An acidic helix lying beside the exposed edge of a β-sheet poses a mixed chemical problem: a binder has to deal with carboxylates, unpaired backbone groups and nonpolar side chains within one small area. Here that surface belonged to elongation factor 1-beta, and the binder was a 126-residue nanobody. All structures and binding outcomes were computed predictions, and none was measured experimentally.

Target sequence: MGMVAMTYKLNPNSEVEDINAESIAEAVKSLASDSYDIQAVDVKPLAFGLKFVQVHVVMSDKEGGLSDAFEEKMSLIHGVGEIEVLSMGLL

Starting nanobody: QVQLQESGGGLVMTGGSLRLSCAVSGRTLSTLNMAWFRQAPGKEREFVSGMGRSGRTTYSADSVKDRFTISRDKTKNTVYLQMNSLKPEDTAVYYCAAGEGPWSFNRVDADSYAYWGQGTQVTVSS

A model of the two together, with the target as the first chain:
């Protein structure tokens, strides 16, 4: 049995006006499930009043594609641009 | 049939910049996870930077984070590696690799990529 801890940086989508990082953070929290143990969701300053969302989540590595699916779900949240994987570690 | 052709390698001074290109034929980039690996003499091939098939998710090794940026141009079906602040330890043959399937925890594993270019040499001198 393997668990993986992922830390993501969700950058604001430059093509979207009036991005609400706090709304993005709440949408990420709603993705919690038996598959995705969301440990932290933080809104952090980026630059010039812009903010990004940092996500720390734990998931099983036994079902292929869980991280791919989680990343896709986050990419569909209004205002999310590039998703950077900041760290990826086996527990 | 997927084919990958790297270009842009060469000799560059410490602190310099270089942009590598990987032209992809046989498949569109939207169907492929793309990655750059490198291999220095006497060392195992190591993951440098990668991008999932959506073009939205990226991951880079800690040793190149903040210095190297992976990107792509779907119009040219080409993936790039912008390398800045180069150091002698970046000297290696750089390989472009492509894979199918989920881009997951195996994204750093060379075995997860079925298609490989022939490599381009990058030499960083003092």
């Amino acid at each position: 049995m393997g668990m993986v801890a992922m830390t993501y940086k969700l950058n604001p989508n430059s093509e979207v006006e009036d991005i609400n990082a706090e709304s993005i953070a709440e949408a990420v929290k709603s993705l919690a499930s038996d598959s995705y143990d969301i440990q932290a969701v933080d809104v952090k300053p980026l630059a010039f009043g812009l903010k990004f969302v940092q996500v720390h989540v734990v998931m099983s590595d036994k079902e292929g594609g869980l991280s791919d699916a989680f990343e896709e779900k986050m990419s569909l949240i209004h205002g999310v641009g590039e998703i950077e994987v900041l760290s990826m570690g086996l527990l | 049939q997927v084919q990958l052709q790297e270009s842009g390698g060469g000799l560059v001074m410490t602190g310099g910049s270089l942009r590598l290109s990987c032209a992809v034929s046989g498949r569109t980039l939207s169907t492929l996870n793309m990655a750059w690996f490198r291999q220095a003499p006497g060392k195992e091939r190591e993951f440098v930077s990668g991008m999932g098939r959506s073009g939205r998710t990226t991951y880079s090794a800690d040793s190149v984070k903040d210095r190297f940026t992976i990107s792509r141009d779907k119009t040219k079906n080409t993936v790039y590696l912008q390398m800045n602040s180069l150091k002698p330890e970046d000297t290696a043959v750089y390989y472009c690799a492509a894979g199918e399937g989920p881009w997951s925890f195996n994204r750093v594993d060379a075995d997860s990529y079925a298609y490989w270019g022939q490599g381009t040499q990058v030499t960083v001198s003092s």

Residues are numbered sequentially along each chain, not by an antibody scheme. In the starting model, the nanobody's CDR2 paired its backbone with the target strand at I83 and V85, while CDR3 reached the helix carrying S67, D68 and E71 and laid F105 against target V4, M6, M59 and M88. Each mutant was built on the best design so far and compared with it.

R107F, in CDR3, decreased predicted affinity sharply. The arginine had hydrogen-bonded to target S67, formed a salt bridge with E71 and rested against M88. A phenyl ring can supply neither polar interaction, which probably explains why the mutant could not be placed reliably on the target.

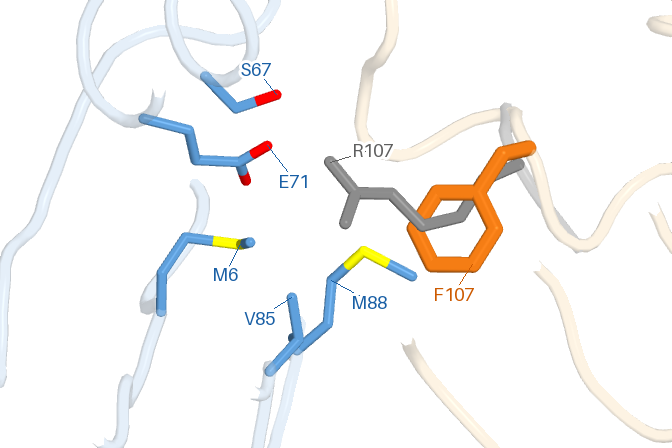
R107F overlaid on the earlier pose near target S67, E71 and M88, with the old side chain gray, the new one orange and target residues blue. Throughout, dashed lines are the polar contacts of just the one model drawn; the discussion ignores those that don't recur across predictions.

W103F, also in CDR3, left predicted affinity essentially unchanged and was not kept. Both rings only grazed target S67, D68 and E71, so the indole seemed to contribute little. The hydrogen bonds from binder S104 and R107 to S67 disappeared, at no evident cost.

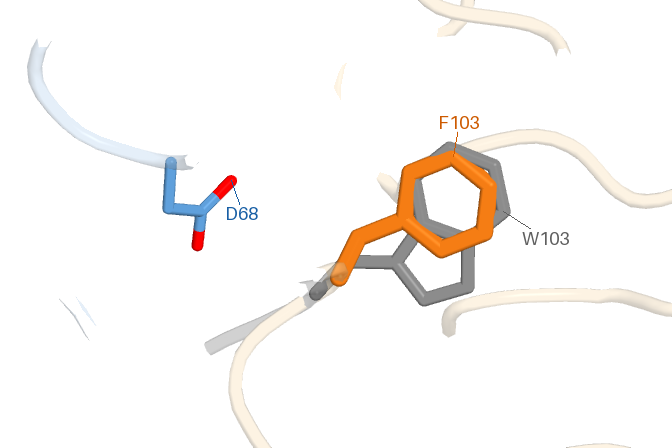
W103F beside target D68.

With R107L, predicted affinity fell steeply. Leucine might preserve the nonpolar contact with target M88, but it offers nothing to S67 or E71, and the complex became uncertain.

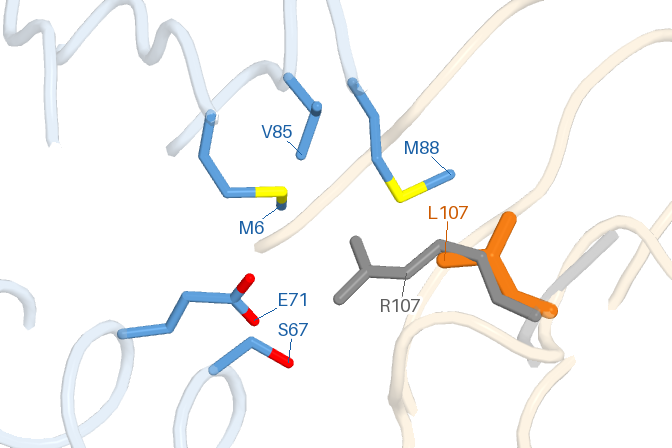
R107L among target M6, S67, E71, V85 and M88.

Y59T, in CDR2, decreased predicted affinity. The tyrosine had lain across target V85 and M88, a patch that threonine may be too short to cover. No dependable binding geometry emerged to check this.

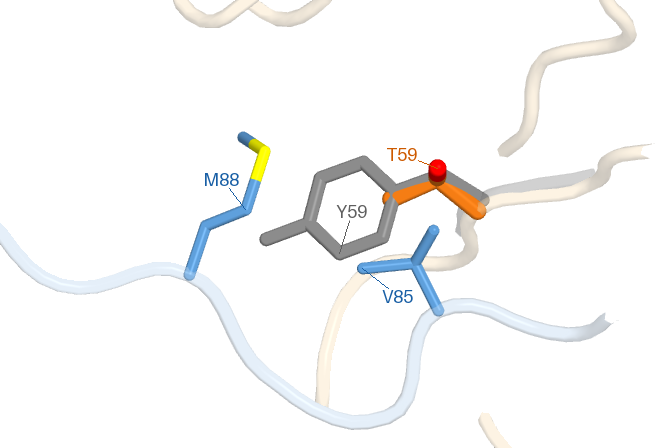
Y59T next to target V85 and M88.

Predicted affinity increased with the CDR2 swap R56K, which became the best design so far. Like arginine, lysine hydrogen-bonded to the backbone of target S75 and V80, leaned on S75 and kept the main-chain pairing with I83. A compact ammonium group may suit the carbonyls near the helix end, but the matching contacts did not explain the gain.

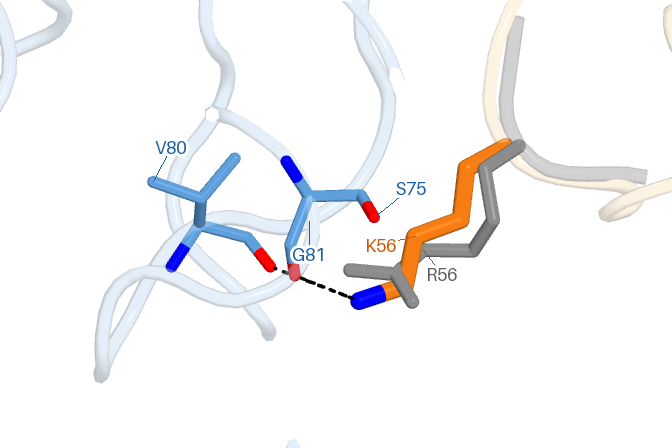
R56K near target S75, V80 and G81.

R107K caused a large decrease in predicted affinity. Lysine still touched target M88 but lost the bonds to S67 and E71. Elsewhere, binder R53 lost its salt bridge to D68, K56 its bond to V80, and P102 its contact with G65. Positive charge alone was evidently insufficient, and the longer, forked guanidinium may be needed to span S67 and E71.

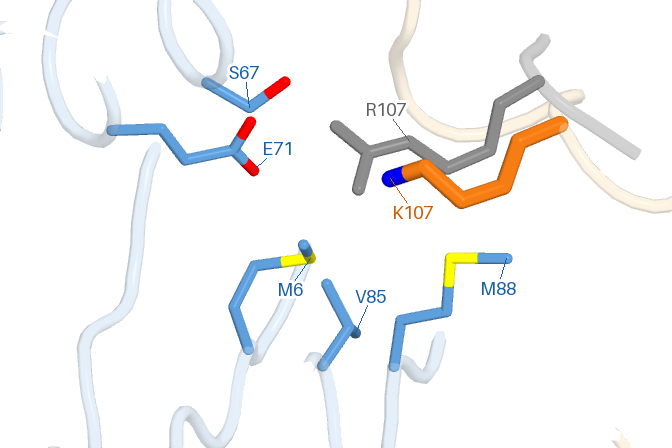
R107K with target S67, E71 and M88.

R107L, tried again with K56 in place, once more lowered predicted affinity greatly. The model gave no trustworthy complex, consistent with a continued need for the polar link to target S67 and E71.

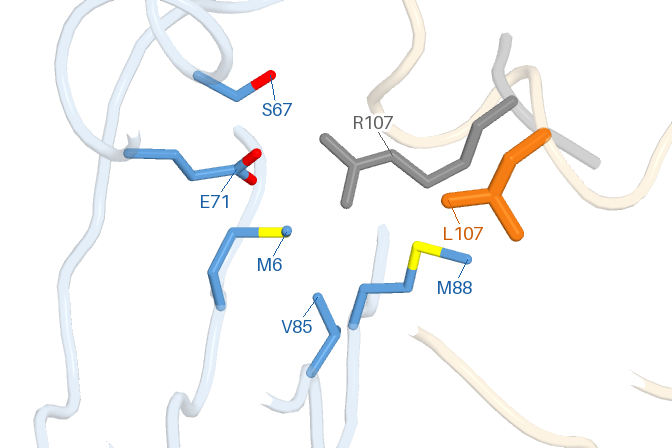
R107L among target M6, S67, E71, V85 and M88.

For S104H, in CDR3, predicted affinity decreased. Histidine traded the serine's hydrogen bond to target S67 for a contact with G64, in the loop before the helix. Binder K56, P102 and F105 lost their respective contacts with target V80, G65 and M59, suggesting that the larger ring nudged the nanobody out of position.

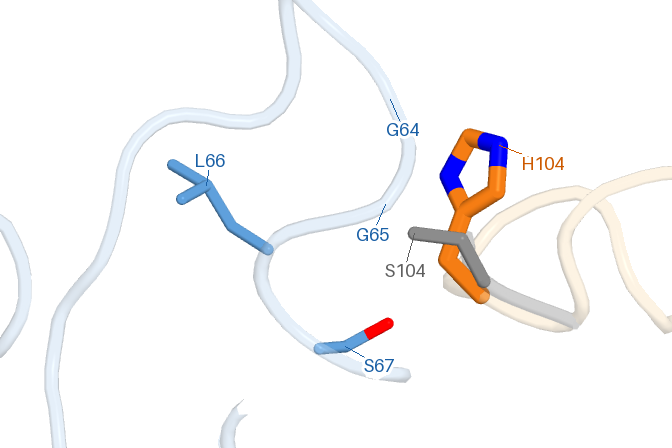
S104H beside target G64, G65, L66 and S67.

T57L, in CDR2, brought a steep drop in predicted affinity. Threonine had sat against target E71, between binder residues that paired with the target strand. Leucine branches farther from the backbone and may fit that space poorly, though the modelled complex was too uncertain to show it.

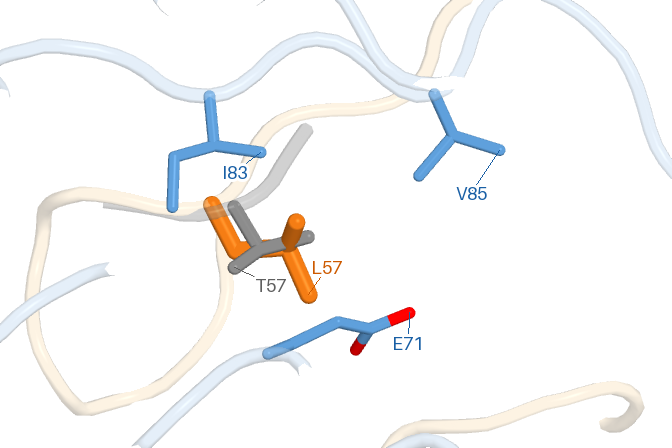
T57L near target E71, I83 and V85.

Predicted affinity also decreased greatly with T57N, and the binding mode was again unresolved. Asparagine is polar like threonine but, like leucine, lacks a branch at the β-carbon. Since β-branched residues favor extended backbones, shape may have mattered more than polarity here.

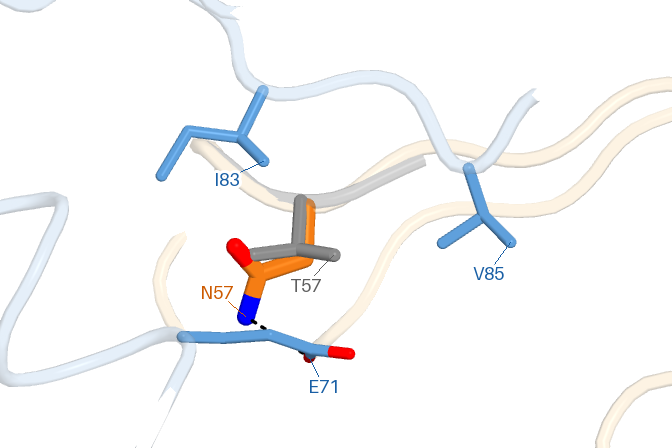
T57N near target E71, I83 and V85.

S104R reduced predicted affinity severely, leaving no credible placement on the target. Despite the acidic residues nearby, a long cation was apparently a poor substitute for the small hydroxyl that had bonded to target S67, perhaps for lack of room.

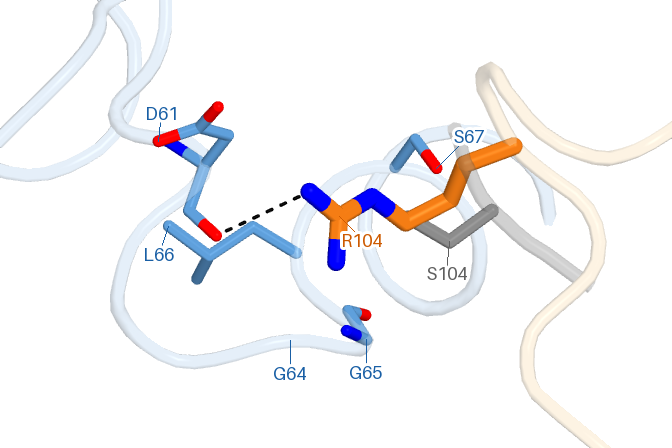
S104R by target D61 and the stretch from G64 to S67.

A large decrease in predicted affinity followed Y59G, and the model could not settle on a complex. Glycine removes all side-chain cover from target V85 and M88 and loosens the backbone, either of which could have contributed.

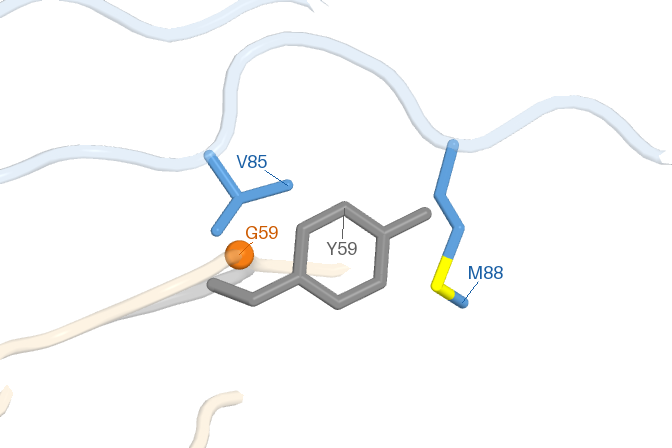
Y59G overlaid on the earlier pose, with target V85 and M88.

T58V, in CDR2, increased predicted affinity and was carried forward alongside R56K. Threonine's hydrogen bond to target E82 gave way to packing against E82 and E84, while the backbone pairing with I83 and V85 remained. Valine keeps the strand-favoring branch, and contact with the glutamates' methylene groups was plausibly worth more than a hydrogen bond competing with water.

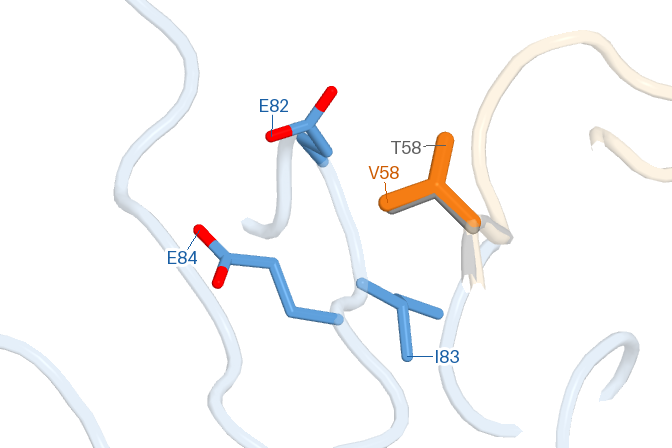
T58V against target E82, I83 and E84.

Reverting position 56 with K56R decreased predicted affinity, so lysine stayed. Arginine retained the contacts with target S75, V80 and I83 and even added a hydrogen bond to the G81 backbone. The contacts thus gave no reason for the loss, but the preference for lysine held with either threonine or valine next door.

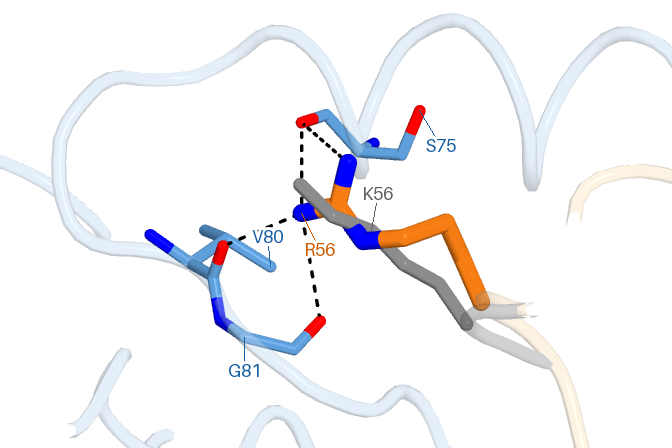
K56R near target S75, V80 and G81.

S104D raised predicted affinity and joined R56K/T58V in the best design so far. Aspartate kept a hydrogen bond to target S67, gained others to the backbone of G65 and L66, and nestled against G65. Exposed backbone NH groups near the start of a helix suit a short carboxylate, which could explain why an acid did well on this acidic target where bulkier histidine and arginine had not.

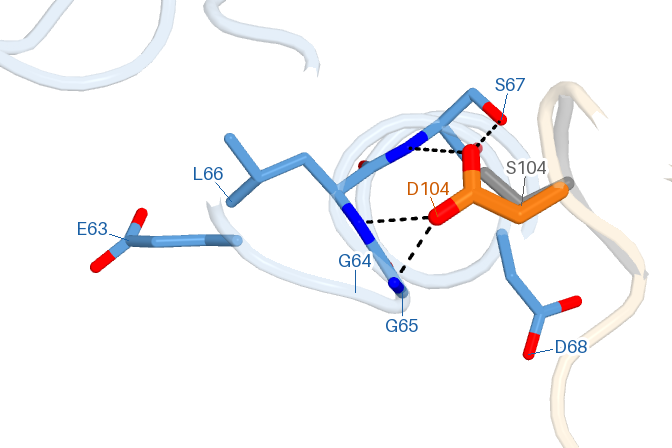
S104D alongside target residues E63 through D68.

Predicted affinity held roughly steady with Y59Q, which was not adopted. Glutamine touched target V85 but not M88, where binder R107 also lost contact and binder V108 gained it. An aromatic ring therefore seemed dispensable, at least in this background, provided the side chain was long enough to reach V85.

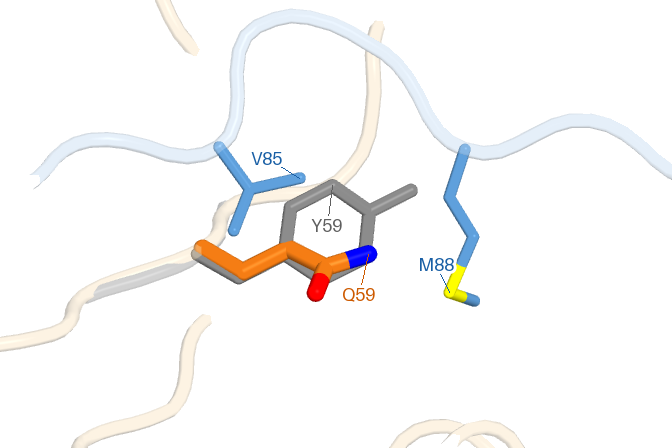
Y59Q next to target V85 and M88.

With T57I, predicted affinity increased, and the swap was kept. Isoleucine maintained the contact with target E71 and also reached I83, although binder K56 no longer leaned on S75. It adds nonpolar surface while retaining threonine's β-branch, a likely reason why it fared so differently from its isomer leucine.

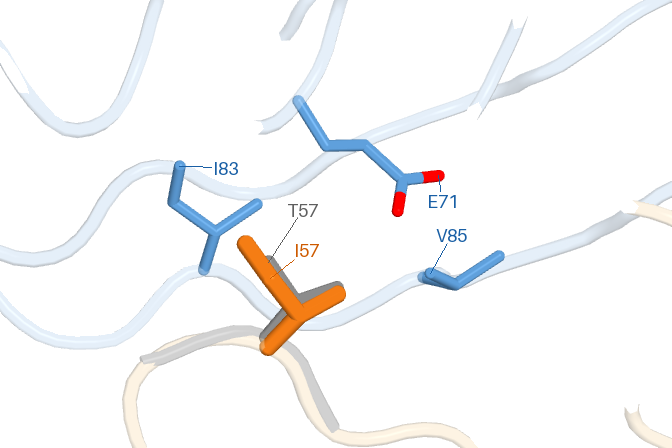
T57I near target E71, I83 and V85.

The best design overall was R56K/T57I/T58V/S104D, with a confidently modelled interface and a large increase in predicted affinity over the start.

Final nanobody: QVQLQESGGGLVMTGGSLRLSCAVSGRTLSTLNMAWFRQAPGKEREFVSGMGRSGKIVYSADSVKDRFTISRDKTKNTVYLQMNSLKPEDTAVYYCAAGEGPWDFNRVDADSYAYWGQGTQVTVSS

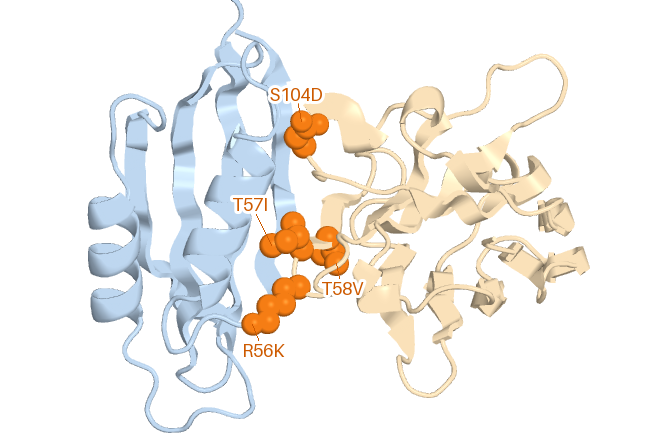
The final complex, with the target pale blue, the nanobody pale orange and the side chains that differ from the start as orange spheres.

Taken together, the predictions favored a CDR2 that paired with target I83 and V85 through the backbone at binder positions 56 and 58. They favored nonpolar, β-branched side chains along it: isoleucine at 57 against E71 and I83, and valine at 58 against E82 and E84. Lysine was preferred to arginine at 56, although only its backbone pairing persisted in the final model. Position 59 called for enough length to reach V85, as tyrosine and glutamine had.

In CDR3, the predictions favored arginine at 107, bridging target S67 and E71, and a short hydrogen-bond acceptor at 104, best of all aspartate, which in the final model bonded to the G65 backbone. Position 103 tolerated either aromatic ring tried. Binder F105 on the patch around target V4, M6, M59 and M88, and binder R53 paired with D68, were present in both the starting and final models but were never varied. The swaps to avoid, by these predictions, were phenylalanine, leucine or even lysine at 107, bulky residues at 104, side chains without a β-branch at 57, and short ones at 59.